Biochemist: What is the target, and where is the site?

Structural biologist: It is a Mif2/CENP-C cupin domain-containing protein from Symbiodinium, possibly just one domain. The site consists mostly of strands and adjoining loops. Every structure and binding outcome here is computed, not measured.

Biochemist: The target sequence is: MPPRKRPSVADSVASTGPSRKTRSRQGLALEEADDESMASSPVPARHSGHPVAQRYVVAAHEADAELQDDASIIGDGTRAAVLFHEQAFDAAMMQLEAGGSELTETNETDLEMLYFVTEAEDGQVEFQLPETGFMQKLSRGGEVLVPVGATFTLRNMSPTIPAKLLAVVPR

The starting binder, an 80-residue miniprotein, is: HDPTPFFKLAVVILVDGELAGMSKEDRRALRDMYFARIQRVAEATKDLSGEAQRAHLREALQEIAPEVMAIKAEFERRNQ

Predicted complex (target, then binder):
């Protein structure tokens, strides 16, 4: 006959507590990290006019897929895709096509803008501030600050390879 | 130089950012329509100084922004 066990209440009263047992490390961290590397889909927005789910991540191939959509063309040889549209800033991936494509703009915002060269060969992107005569070539990982009211040029120097940049536009 | 890419980027941000709940096809139609408006303003002002042309383009964008927000409000109302 199995003896009627006492509830272990007395033994666990001053115990280390269930909070140790509920430590988030149990089954939390490991499993989902790998699945996400392939999926790449943002959380689908709900359309009911209700809040759109917050996007936290855009995989590189998702950004590229948006850039290749013909609706992303914003100029001769220039494409843009919105990655993040947030309270304090917008972030857009931009592509400068091969064949000497260039973007010349004036920062019409009230704040400095940043451009980050995300895909380029060595020296493939040229940055200019024509009003000062400043010019510098950039490779992948190069970063650009555009002052308020400044006119600037970003040029793809490659005849054959597109260049990609992340634009960060604060508000 | 051509100032329209900056203003077209602003349209992309407005349409795709504010109207993220709409279908891709509907957002594309809106972007195409507003791109065409930006392009018409740029062509109509091509003989002005660069500053004057950009001022007209900024004004066009200032008119587009509330139109997009009205579309957003109607979309949200229709979809609860």
């Amino acid at each position: 006959m199995p003896p009627r066990k006492r509830p272990s209440v007395a033994d666990s009263v001053a115990s280390t507590g269930p909070s140790r047992k509920t430590r988030s490390r149990q089954g939390l961290a490991l499993e989902e990290a790998d699945d996400e590397s392939m999926a790449s889909s943002p959380v689908p927005a709900r359309h009911s006019g209700h809040p759109v789910a917050q996007r936290y991540v855009v995989a590189a191939h998702e950004a590229d897929a948006e850039l290749q959509d013909d609706a992303s063309i914003i100029g001769d040889g220039t494409r843009a895709a919105v990655l993040f549209h947030e309270q304090a800033f917008d972030a857009a991936m931009m592509q400068l096509e091969a064949g000497g494509s260039e973007l010349t703009e004036t920062n019409e915002t009230d704040l400095e803008m940043l451009y980050f060269v995300t895909e380029a060969e060595d020296g493939q992107v040229e940055f200019q501030l024509p009003e000062t005569g400043f010019m510098q070539k950039l490779s992948r990982g190069g970063e650009v600050l555009v002052p308020v009211g400044a006119t600037f040029t970003l040029r793809n120097m490659s005849p054959t390879i597109p260049a990609k940049l992340l634009a960060v536009v604060p508000r | 130089h051509d100032p329209t890419p900056f203003f077209k980027l602003a349209v992309v941000i407005l349409v795709d950012g504010e109207l993220a709940g709409m279908s891709k096809e509907d957002r594309r139609a809106l972007r195409d329509m507003y791109f065409a408006r930006i392009q018409r303003v740029a062509e109509a002002t091509k003989d002005l100084s660069g500053e004057a042309q950009r001022a007209h383009l900024r004004e066009a964008l200032q008119e587009i922004a509330p139109e997009v927000m009205a579309i957003k409000a109607e979309f949200e109302r229709r979809n609860q």

The first trial changes the binder's leucine 9 to tyrosine and glutamate 76 to aspartate. What do the original residues touch?

Structural biologist: They sit in helices 1 and 3, but the starting design has no reliable placement on the target, so its contacts are unknown. Predicted affinity decreases, and the start remains the working design.

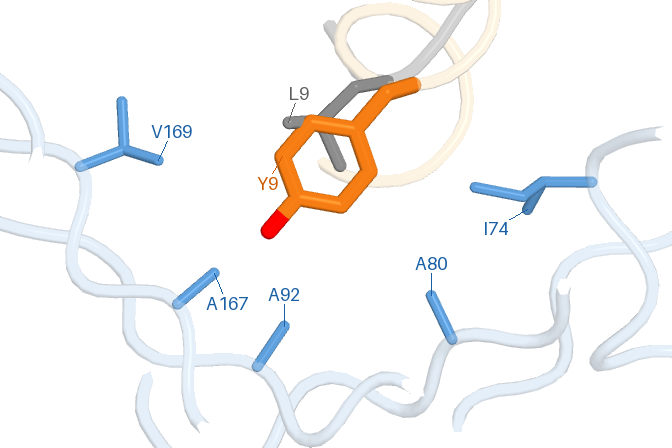
Leucine 9 to tyrosine with target Ile74, Ala80 and Ala92, the old binder overlaid on the new pose; close-ups show old side chains gray, new ones orange and target residues blue. Here and below, any dashes link polar atoms that lie close in one sampled model; only those that persist from model to model count as bonds in the text.

Biochemist: What about arginine 28 to leucine, in helix 2, with glutamate 76 to leucine?

Structural biologist: Predicted affinity decreases. Two charges give way to hydrophobic groups, but without a dependable pose, contacts cannot explain the result.

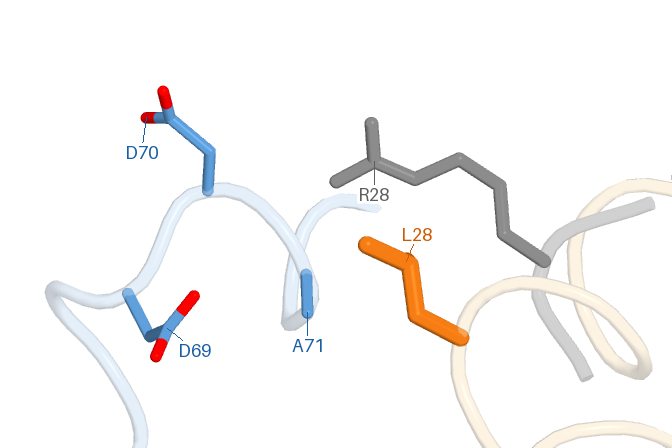
Arginine 28 to leucine, with target Asp69, Asp70 and Ala71.

Biochemist: Next come glutamate 76 to arginine and asparagine 79 to threonine, both in helix 3.

Structural biologist: This pair decreases predicted affinity. The charge at 76 reverses, but no partner for it can be identified.

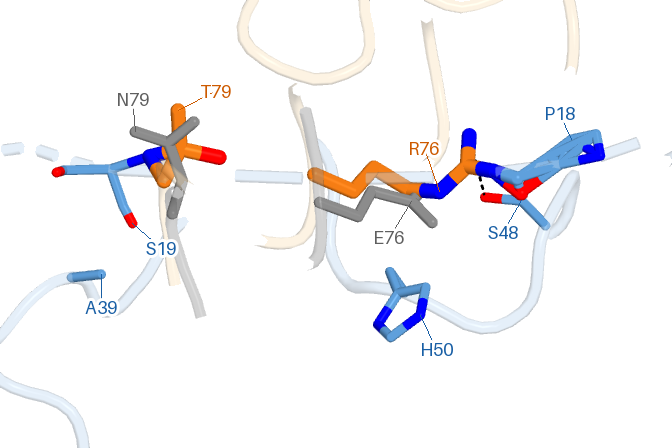
Glutamate 76 to arginine and asparagine 79 to threonine, overlaid on the new pose with target Pro18, Ser48 and His50.

Biochemist: And glutamate 18 to leucine, in helix 1, with asparagine 79 to tyrosine?

Structural biologist: Predicted affinity decreases. Both side chains become more hydrophobic, and the binder's position stays uncertain.

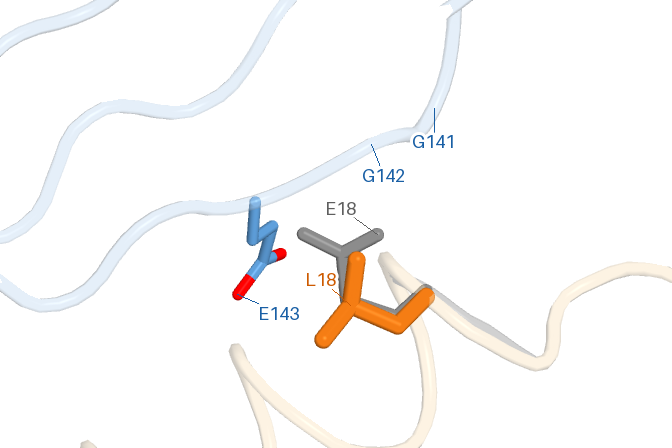
Glutamate 18 to leucine, overlaid on the new pose with target Gly141, Gly142 and Glu143.

Biochemist: How do lysine 24 to glutamate, in helix 2, and arginine 58 to alanine, in helix 3, fare?

Structural biologist: There is a decrease in predicted affinity. Losing positive charge might suit this acidic target poorly, though no trustworthy pose confirms that.

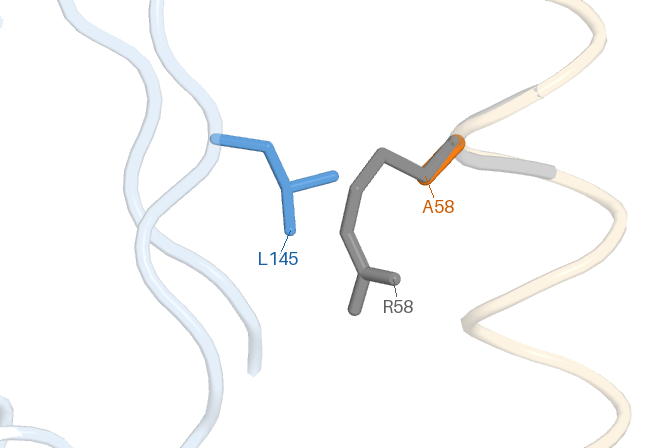
Arginine 58 to alanine, overlaid on the new pose with target Leu145.

Biochemist: Take phenylalanine 75 to methionine and glutamate 76 to methionine, in helix 3.

Structural biologist: Predicted affinity is essentially unchanged. The helix seems to tolerate these flexible side chains, but docking remains unresolved and neither is kept.

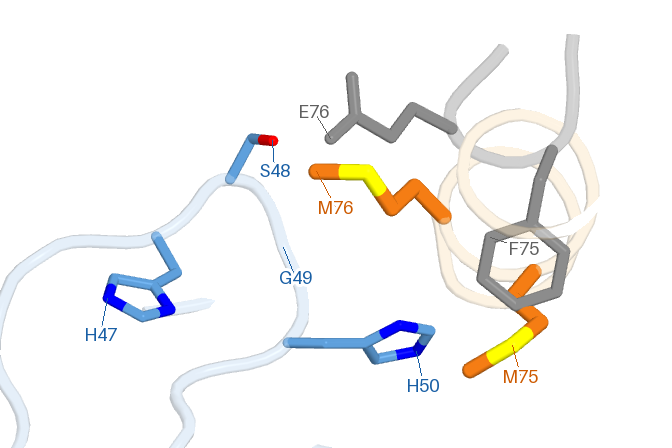
Phenylalanine 75 to methionine and glutamate 76 to methionine, with target His47, Ser48, Gly49 and His50.

Biochemist: What happens with leucine 9 to isoleucine and glutamate 18 to aspartate?

Structural biologist: Together they decrease predicted affinity. Both replacements favor helices less than the originals, which may matter, but there are no firm contacts to consult.

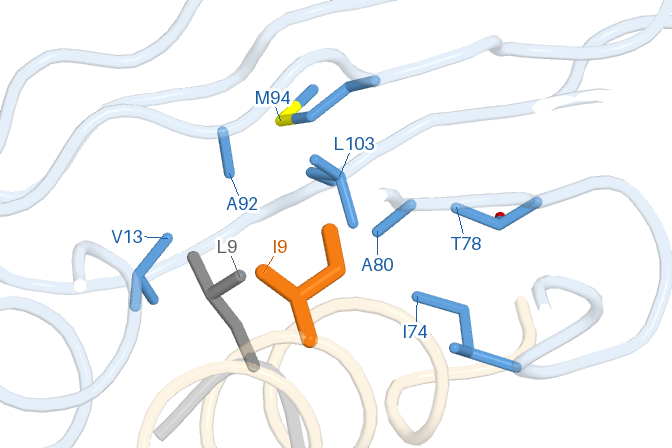
Leucine 9 to isoleucine, with target Ile74, Ala80, Ala92 and Leu103.

Biochemist: Now lysine 24 to aspartate and arginine 28 to glutamate.

Structural biologist: Predicted affinity decreases. Helix 2 becomes more negative and might be repelled by the target's acidic groups, although its placement is unknown.

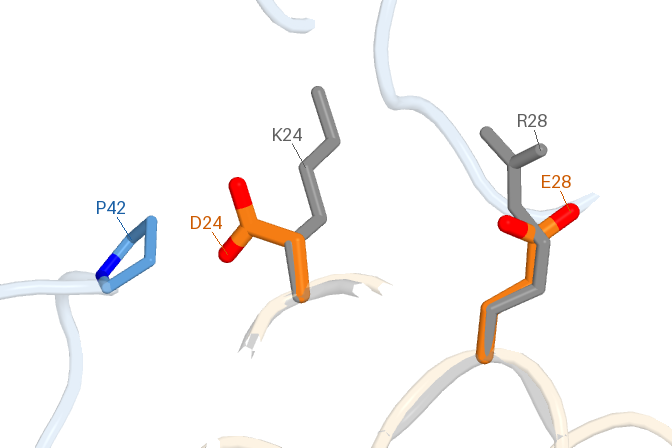
Lysine 24 to aspartate and arginine 28 to glutamate, overlaid on the new pose with target Pro42.

Biochemist: And glutamate 18 to phenylalanine with arginine 31 to proline?

Structural biologist: The result is a decrease in predicted affinity, with no credible pose. Proline lacks the backbone hydrogen that a helix needs and could distort helix 2, but its effect is not isolated.

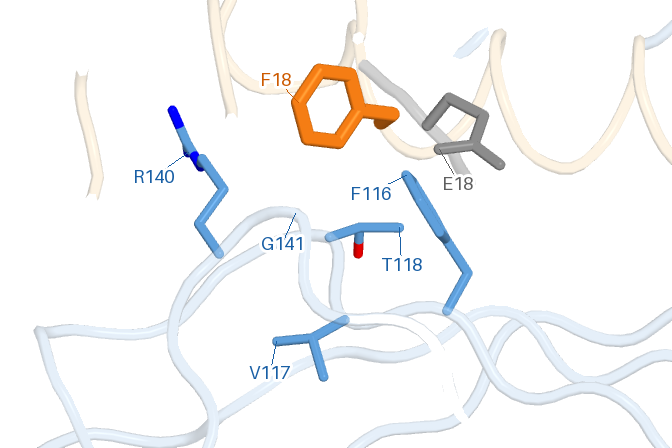
Glutamate 18 to phenylalanine, overlaid on the new pose with target Phe116, Val117 and Arg140.

Biochemist: What about glutamate 18 to arginine with arginine 31 to glutamine?

Structural biologist: Predicted affinity decreases here too. Glutamine is comfortable in a helix, so helix breaking alone is unlikely to explain both trials at these positions. The pose stays undetermined.

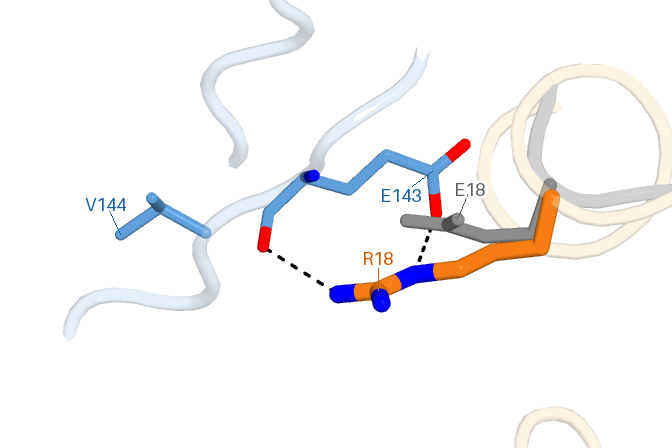
Glutamate 18 to arginine, overlaid on the new pose with target Glu143 and Val144.

Biochemist: Consider phenylalanine 6 to tyrosine, in helix 1, and glycine 21 to glutamate, in the following loop.

Structural biologist: Predicted affinity decreases. The ring gains a hydroxyl and the loop loses flexibility; with docking uncertain, either could be responsible.

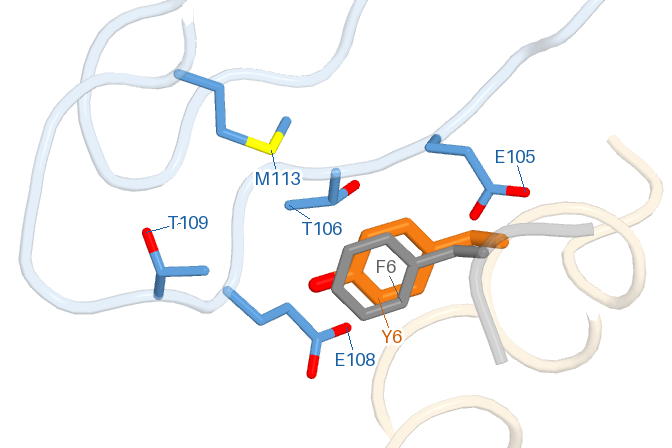
Phenylalanine 6 to tyrosine, with target Glu105, Glu108, Thr109 and Met113.

Biochemist: Next are isoleucine 13 to valine, in helix 1, and arginine 28 to phenylalanine.

Structural biologist: These decrease predicted affinity, again without a settled pose. Every replacement of Arg28 so far removes its charge or reverses it and accompanies a decrease, though always alongside another change.

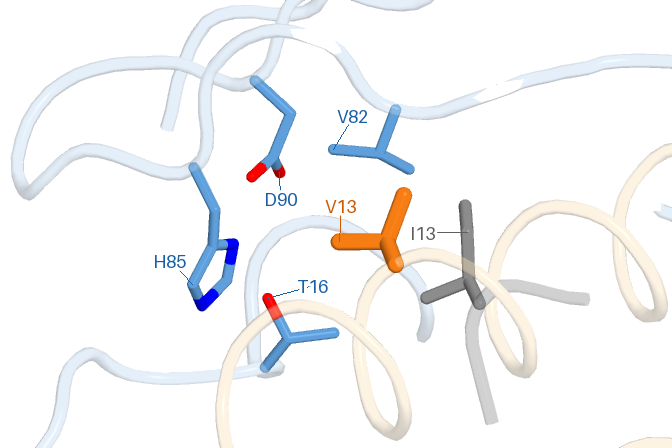
Isoleucine 13 to valine, with target Val82, His85 and Asp90.

Biochemist: How about glutamate 18 to lysine with arginine 54 to isoleucine, in helix 3?

Structural biologist: Predicted affinity decreases, and no contacts can be trusted. Hydrophobic, positive and shorter acidic replacements have all fared poorly at 18, hinting that glutamate suits it, but none is tested alone.

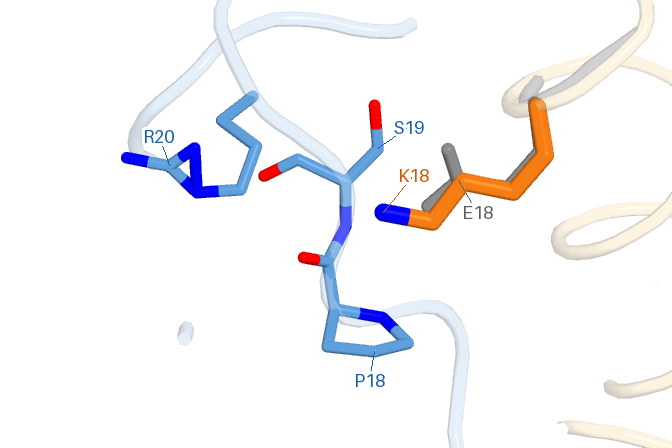
Glutamate 18 to lysine, overlaid on the new pose with target Pro18, Ser19 and Arg20.

Biochemist: Then valine 12 to threonine, in helix 1, and glutamine 39 to arginine, in helix 2?

Structural biologist: Neither original residue has known contacts. Predicted affinity increases greatly, and both changes enter the working design, which now has a defined pose. Binder Thr12 rests against target Ser72 and hydrogen-bonds to it, while Arg39 makes no consistent contact. Threonine keeps valine's shape but swaps a methyl for a hydroxyl, so it plausibly helps fix the helix beside the polar serine. Arg39 could contribute indirectly, and the trial cannot separate the two.

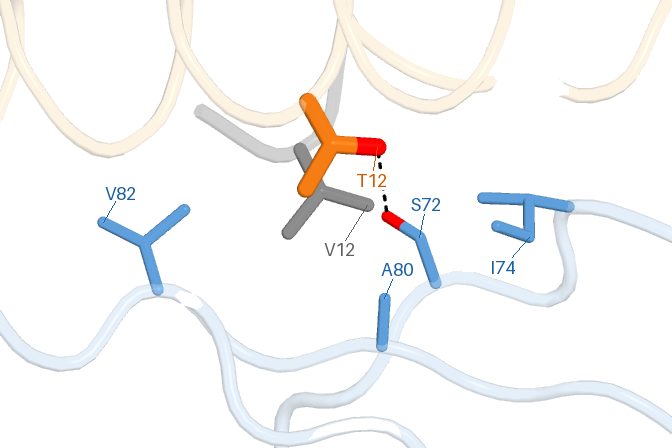
Valine 12 to threonine, with target Ser72, Ile74, Ala80 and Val82.

Biochemist: On that design, what about isoleucine 13 to methionine and valine 68 to isoleucine?

Structural biologist: Binder Ile13 lies against target Asp90 and Val169, while Val68, in helix 3, has no lasting target contact. Predicted affinity increases, and both changes are kept. Met13 retains those neighbors and also reaches target Val82; Ile68 likewise makes no lasting contact. Methionine's longer, flexible chain may fit this partly hydrophobic surface better. However, the pose shifts, with binder Ala20 leaving target Val52 and binder Asn79 leaving target Gly49, so Met13 cannot take sole credit.

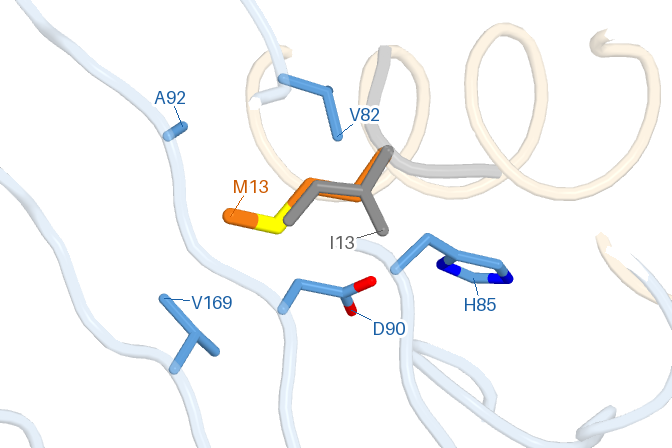
Isoleucine 13 to methionine, with target Val82, Asp90 and Val169.

Biochemist: Which design is best overall?

Structural biologist: That one, carrying Thr12, Met13, Arg39 and Ile68. Its interface is confidently modelled, and predicted affinity increases greatly over the start. Its sequence is: HDPTPFFKLAVTMLVDGELAGMSKEDRRALRDMYFARIRRVAEATKDLSGEAQRAHLREALQEIAPEIMAIKAEFERRNQ

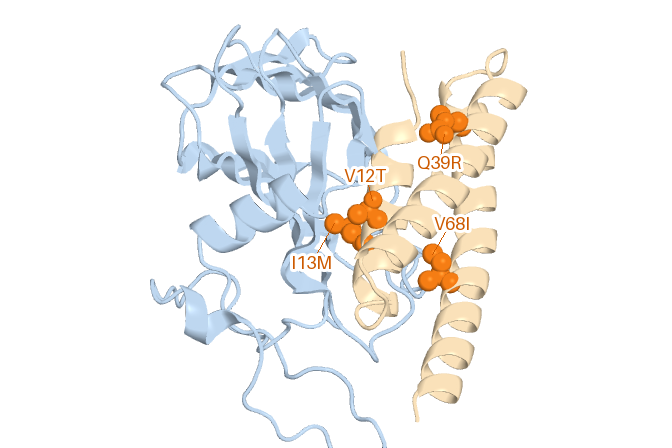
The final complex, with the target pale blue, the binder pale orange and side chains differing from the start as orange spheres.

Biochemist: So what does this target want from a binder?

Structural biologist: The predictions favor a largely hydrophobic face on helix 1, with well-placed polar groups. Binder Phe6 lies against target Glu105, Glu108, Thr109 and Met113, binder Leu9 against target Ile74, and binder Met13 against target Val82, Asp90 and Val169. A small hydroxyl-bearing side chain at 12 hydrogen-bonds to target Ser72, and glutamate at 18 to target His85.

They also favor positive side chains facing the acidic loops. In helix 2, Arg27 and Arg31 form salt bridges with target Asp70, which binder Lys24 also touches. Arg31 additionally hydrogen-bonds to target Ser72, and Arg28 to the backbone of target Asp69. In helix 3, Arg54 and Arg58 form salt bridges with target Glu108.

With the caution that every change is tested in a pair, the predictions argue against removing those positive charges, replacing Glu18 or Leu9, or putting proline in helix 2. Extra negative charge near target Asp70 also looks unfavorable, since binder Asp16 already sits close to it.